Substitutions in a minibinder directed at a phage head-tail joining protein

The target is a phage head-tail joining protein from Alphaproteobacteria.

Target sequence: MQPNLTRPLTLEAPTETADGAGGLAQGWTALGQLWAEMRPRAGSETSGQEAALSRARWTIITRAAPFGAPSRPAPGQRFRDGARLFDILTVAEADPQARYLTISAEEERIR

Starting binder sequence: SLERYSPEDRANFPVLREIVAEGMPADGFIPQARLERIRRRVRARGMARALEAFLRYAGEVLVQ

Modelled complex:
Amino acid sequence: MQPNLTRPLTLEAPTETADGAGGLAQGWTALGQLWAEMRPRAGSETSGQEAALSRARWTIITRAAPFGAPSRPAPGQRFRDGARLFDILTVAEADPQARYLTISAEEERIR
Amino acid sequence: SLERYSPEDRANFPVLREIVAEGMPADGFIPQARLERIRRRVRARGMARALEAFLRYAGEVLVQ
């Protein structure tokens, strides 16, 4: 497999902070930037309303990183491309030589 | 391809490649604090727009 890692993405991790009212506010911390290939999952067999309600699914390919490294994407984190957000669902090795990761992600709807 | 970038932006790519590669570890990940430092340095030299163009190009030449 020879991915084309040309899409710059920001990796973000969730954080929780006190909100001053006795609860917890969830925020996000940017960890850094990496480059990826993004491949849309075939999904919609219909157009129109069903497509507008569903969240797009993506396969995202990145260079491998060691477990525990800040550069390694993990489930529960997200990628950011400007205003577009991609929730990371799964992370696995993409190839027999463990040079790349294959990441299943779901795009958040904008507003 | 380099054709996708303006001649002005491309003129800065060699120096931007040096700056960005200096801050990039082997796994192609730029920690956020390092990226912000690069952006401040580049903005001080008037190359902020060219940096953002170069970051799109960098996947082709630095990360493979």

All structures and outcomes described here are computed predictions, and no binding has been measured.

1. Together, I30V and L35Y are predicted to be neutral. In the binder's loop, Val30 keeps isoleucine's backbone hydrogen bond with target Gln33 and its contact with target Trp35. In helix 2, Tyr35 rests against target Gln33 as leucine does. Contacts elsewhere are both gained and lost, and the starting design remains the parent sequence.

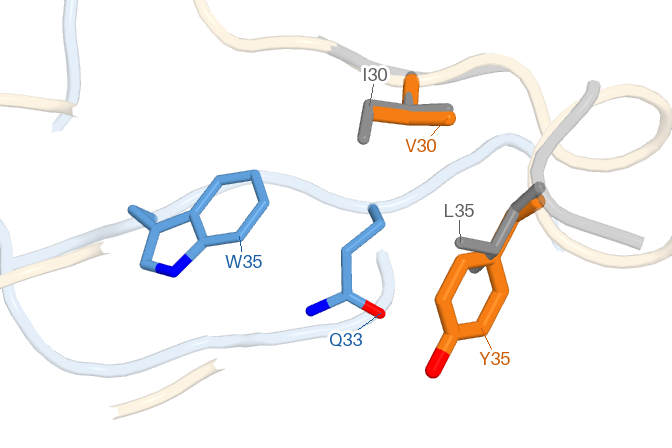
I30V and L35Y, with old side chains in gray, new ones in orange, and target Gln33 and Trp35 in blue. These views use one predicted model apiece and draw its polar contacts as dashes; the discussion ignores those that don't recur across predictions.

2. L55R with V63L, both in helix 3, leaves predicted binding unchanged. Binder Arg55 keeps a backbone hydrogen bond to target Trp35 but trades packing against that ring for contact with target Pro8 and a hydrogen bond to target Gln33. Binder Leu63 loses valine's contact with target Leu5. Neither substitution is retained.

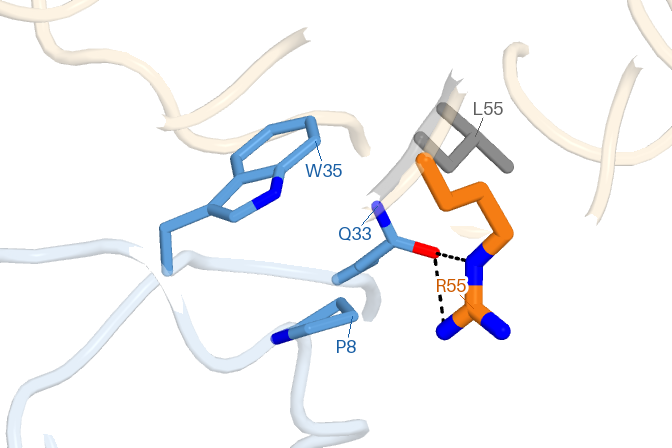
L55R beside target Pro8, Gln33 and Trp35.

3. The loop substitution A26S scores level with the parent sequence and is not kept. Alanine only grazes target Arg63 and serine makes no lasting contact, so little changes at the interface.

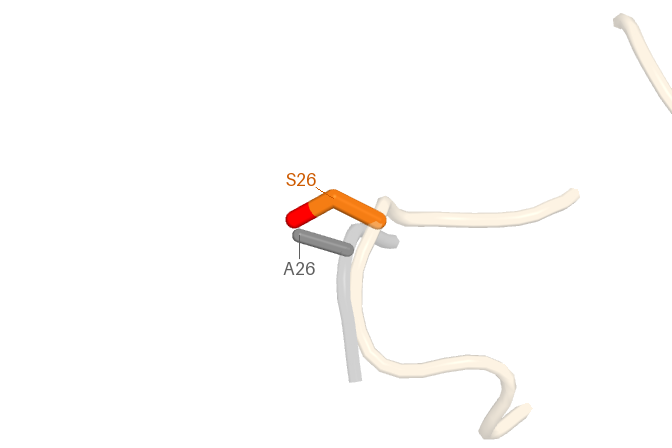
A26S, with no target residue near enough to draw.

4. A26Q with L55N is not expected to alter affinity. Binder Gln26 gains a backbone hydrogen bond to target Arg63, while Asn55, like arginine, exchanges packing on target Trp35 for contacts with target Pro8 and Gln33. The gains may offset the loss, and the parent sequence stands.

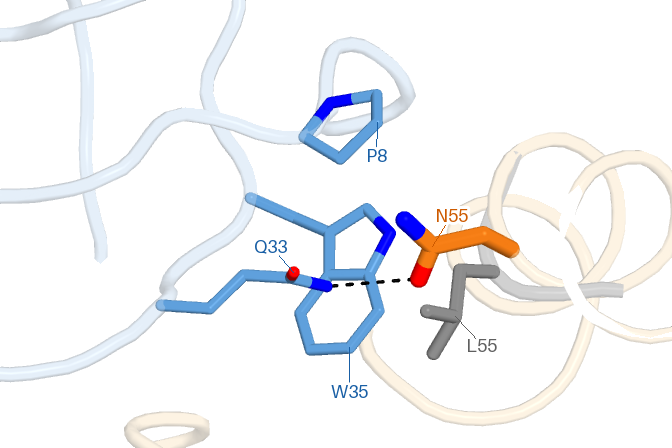
L55N beside target Pro8, Gln33 and Trp35.

5. Combining I30V with R39A gives a predicted loss. Binder Val30 again preserves isoleucine's contacts, whereas Ala39 in helix 2 gives up a marginal contact with target Gln33. The tolerance of I30V in round 1 points toward R39A, although neither is tested alone.

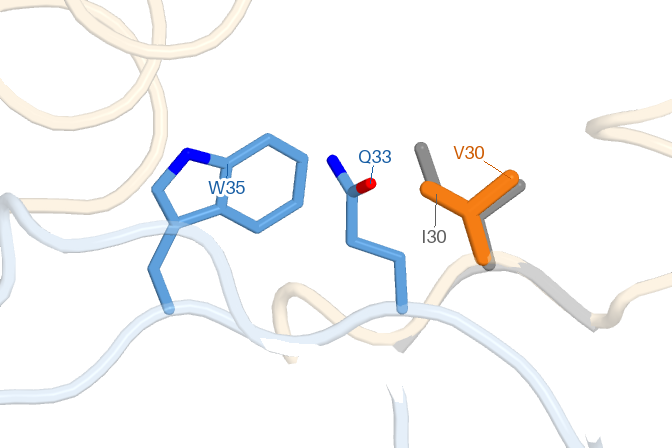
I30V beside target Gln33 and Trp35.

6. R56D is predicted to be beneficial and enters the parent sequence. At this helix 3 position, arginine and aspartate alike only brush target Thr6 and Pro8, so contacts do not explain the gain. Reversing the charge may improve longer-range electrostatics.

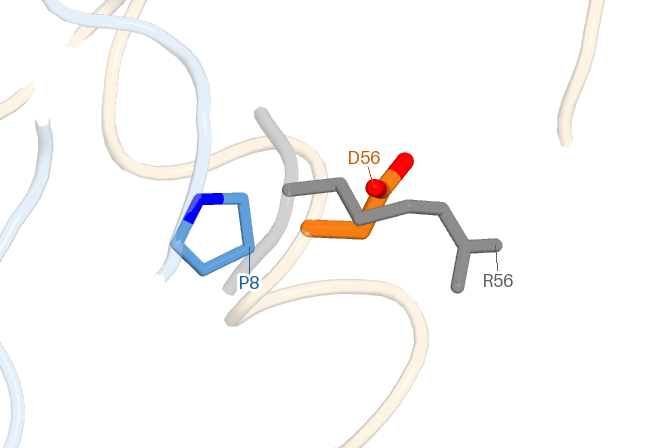
R56D near target Pro8.

7. L55R and V63L, now made alongside binder Asp56, score far below the parent sequence. Arg55 again favors target Pro8 and Gln33 over the Trp35 ring, and Leu63 again loses target Leu5. This time binder Ala58 also loses its contact with target Trp35. Poorer coverage of the ring may explain the contrast with round 2.

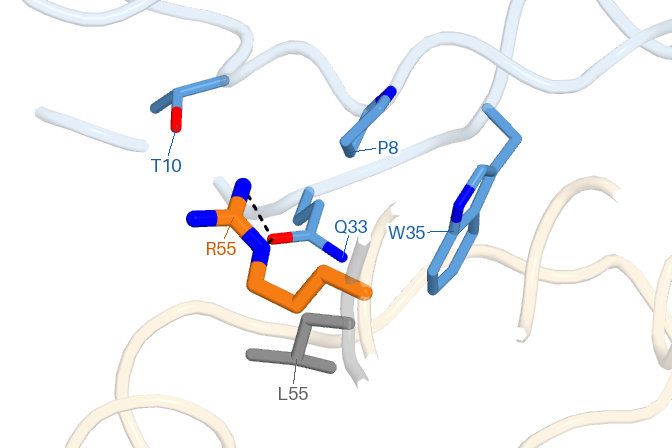
L55R with target Pro8, Thr10, Gln33 and Trp35.

8. With E18R and A26S, predicted binding is improved, and both are carried forward. Binder position 18, in helix 1, has no stable target contact before or after, and position 26 still only skims target Arg63. Because A26S is neutral in round 3, E18R is the likelier contributor, but the background differs and the contacts offer no explanation.

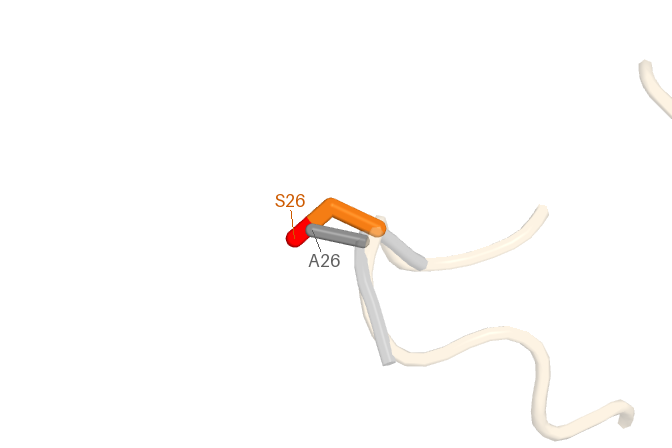
A26S, with no target residue within drawing range.

9. The loop substitution F29I is predicted to be deleterious. Binder Phe29 lies against target Leu11, the strand from Leu31 to Leu34, and loop residues Pro70 and Ser71. Isoleucine reaches only target Leu34, Ala65 and Ser71, and binder Asp27 loses its hydrogen bond to target Ser71. A smaller, branched side chain apparently cannot fill the ring's place.

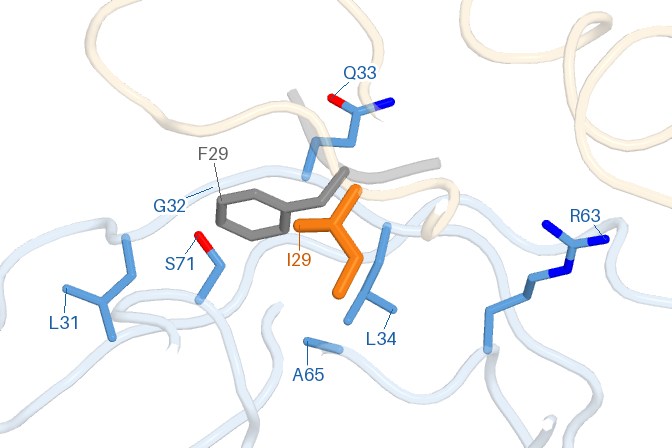
F29I with target Leu31 to Leu34, Arg63, Ala65 and Ser71.

10. P25D with V42A produces a large predicted gain, and both join the parent sequence. Neither binder site, in the loop and helix 2 respectively, holds a target contact before or after. An effect on the binder's conformation or charge is plausible, but the two contributions cannot be separated.

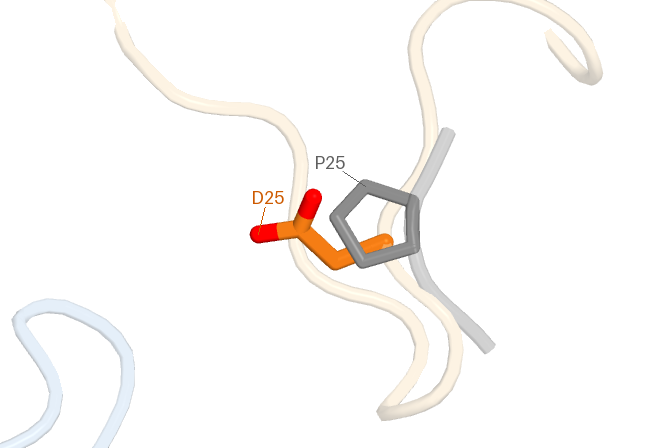
P25D, with no target residue close enough to show.

11. L35K with L55E is expected to reduce affinity. Binder Leu35 by now only grazes target Gln33, whereas lysine packs against it and forms a hydrogen bond. Binder Glu55 keeps the backbone bond to target Trp35 but loses leucine's hydrophobic packing there, a cost that may outweigh the new polar contact.

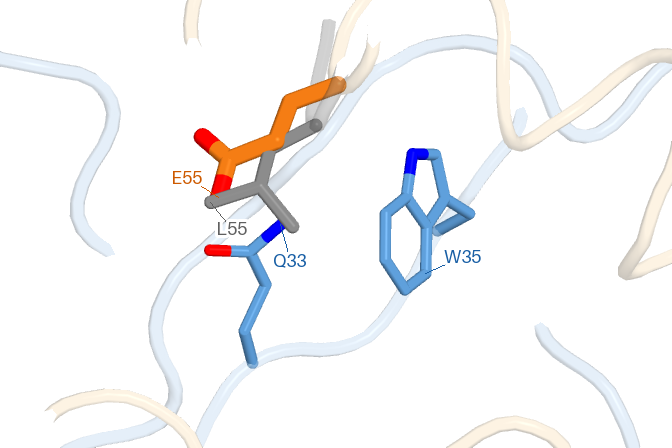
L55E beside target Gln33 and Trp35.

12. F29L scores below the parent sequence. Leucine retains target Gly32, Leu34 and Ser71 but loses Leu11, Leu31, Gln33 and Pro70. As with isoleucine, hydrophobicity alone seems insufficient, and the site appears to suit a broad, flat ring.

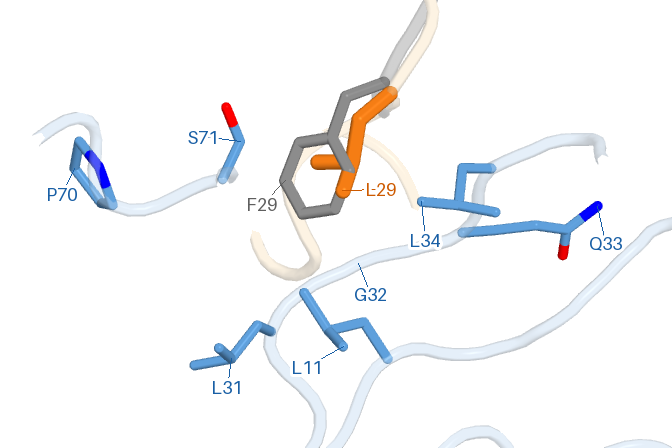
F29L with target Leu11, Leu31 to Leu34, Pro70 and Ser71.

13. A large predicted loss follows from I30N with G59F. In the parent sequence, Ile30 lies against target Trp35, and Gly59 in helix 3 sits near target Leu5, Thr6 and Trp35. The variant cannot be placed reliably on the target, so its contacts are unknown. Phenylalanine may crowd the interface, polar asparagine may suit the tryptophan poorly, or both.

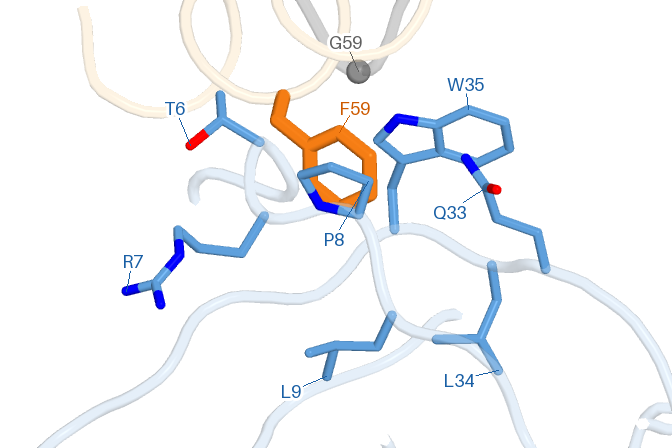
G59F, superimposed on the parent's pose, with target Thr6 to Leu9 and Gln33 to Trp35.

14. With L55R alone, predicted binding is reduced. Arginine once more touches target Pro8 and hydrogen-bonds to target Gln33 while giving up packing on Trp35. Leucine's nonpolar contact seems the more valuable here, although rounds 2 and 4 suggest that the cost depends on the surrounding sequence.

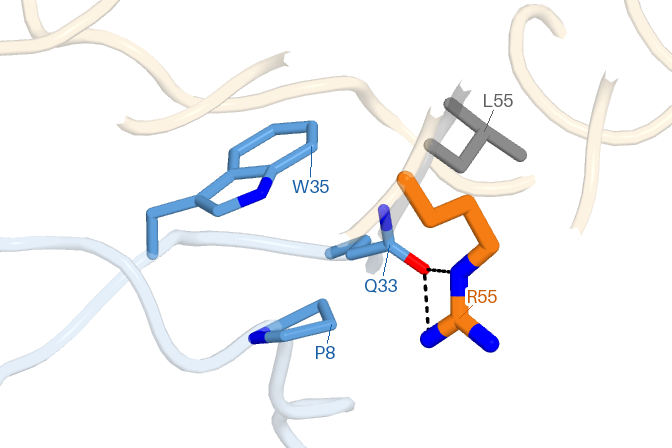
L55R near target Pro8, Gln33 and Trp35.

15. Q32S with Q64N is predicted to be neutral and is not adopted. In helix 2, Ser32 replaces packing on target Ala30 and Leu31 with hydrogen bonds to that strand's backbone, keeping the main-chain bond to Leu31. At the binder's C terminus, Asn64 hydrogen-bonds to target Asn4 in place of Gln2 and still holds Leu5. These exchanges appear to balance, even though binder Phe29 loses target Pro70.

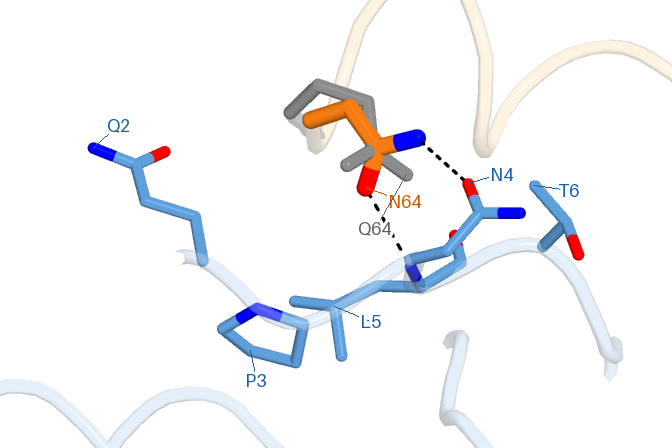
Q64N beside target Gln2 to Thr6.

16. F29I, repeated in the current parent sequence, is predicted to be strongly deleterious. Isoleucine now touches only target Leu34 and Ser71, while binder Asp27 swaps its hydrogen bond to target Ser71 for contact with Ala64. The sparser packing at position 29 may contribute to a larger loss than in round 9.

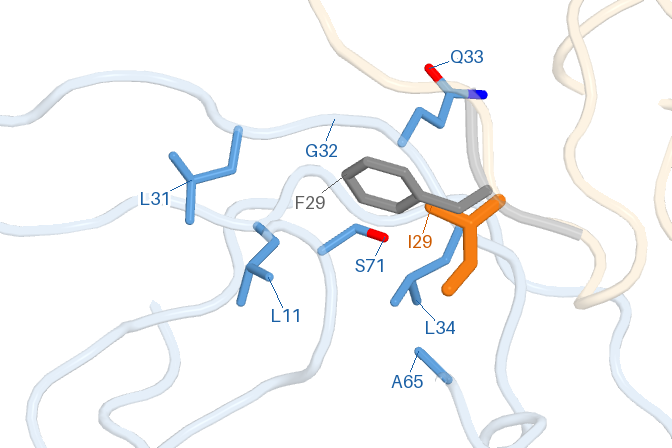
F29I with target Leu11, Leu31 to Leu34, Ala65 and Ser71.

17. D27Q with F29I scores far below the parent sequence. In the binder's loop, Gln27 forgoes the hydrogen bond to target Ser71 and lies along target Ala64, Ala65 and Pro66. Binder Ile29 again reaches only target Leu34 and Ser71, and the new contacts evidently do not replace the missing ring.

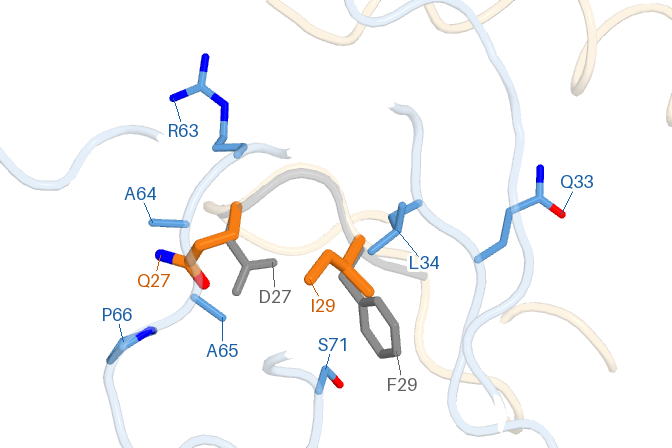
D27Q and F29I with target Gln33, Leu34, Arg63 to Pro66 and Ser71.

18. For D27F with I30L, predicted binding is unchanged. Binder Phe27 exchanges the bond to target Ser71 for packing on the nonpolar stretch from Ala64 to Pro66. Binder Leu30 reproduces isoleucine's contacts with target Gln33 and Trp35, while Phe29 loses target Pro70. Both substitutions seem tolerated, but neither is kept.

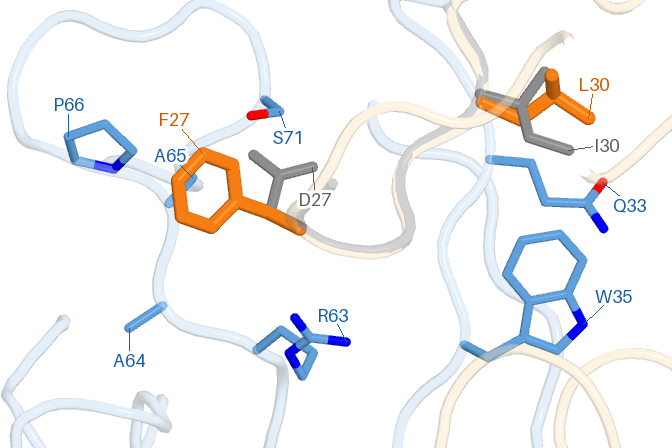
D27F and I30L with target Gln33, Trp35, Arg63 to Pro66 and Ser71.

19. A58R with E60Q, both in helix 3, is expected to reduce affinity sharply. Binder Arg58 still contacts target Trp35 and Gln60 settles more firmly against target Thr6, but binder Gln64 loses its hydrogen bond to the backbone of target Leu5. A bulky arginine may displace the end of the helix, although E60Q could also contribute.

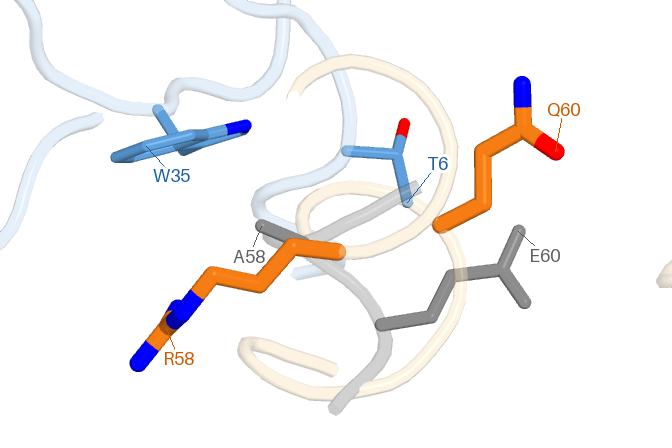
A58R and E60Q beside target Thr6 and Trp35.

The best design overall is that of round 10, which carries E18R, P25D, A26S, V42A and R56D and scores far above the starting design.

Final binder sequence: SLERYSPEDRANFPVLRRIVAEGMDSDGFIPQARLERIRRRARARGMARALEAFLDYAGEVLVQ

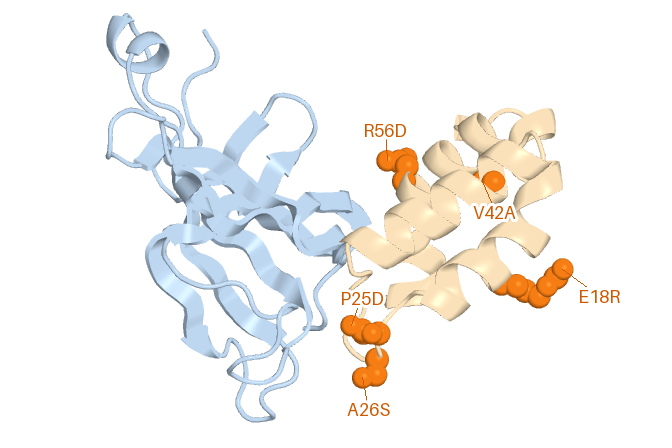
The final complex, with the target in pale blue, the binder in pale orange and the substituted side chains as orange spheres.

The predictions favor a binder that preserves two hydrophobic patches. In one, the aromatic ring of binder Phe29 spans the target's Leu31 to Leu34 strand and the loop bearing Pro70 and Ser71. In the other, the nonpolar side chains of binder Met24, Ile30, Leu55, Ala58 and Val63 cover target Trp35. Binder positions 30 and 32 add backbone hydrogen bonds to target Gln33 and Leu31, while binder Asp27 bonds to target Ser71 and Gln64 engages the target's N terminus. In paired substitutions, these sites accept valine or leucine at 30, serine at 32, phenylalanine at 27 and asparagine at 64.

The predictions disfavor isoleucine or leucine at binder position 29 and, in most backgrounds, a charged residue at 55. Bulky residues at 58 or 59 and a polar one at 30 also look unfavorable, although that evidence comes only from pairs. Every predicted gain arises at positions with little or no target contact and includes a change of charge, though not in a consistent direction. The favored approach is therefore to keep the contact core intact and vary the residues outside it.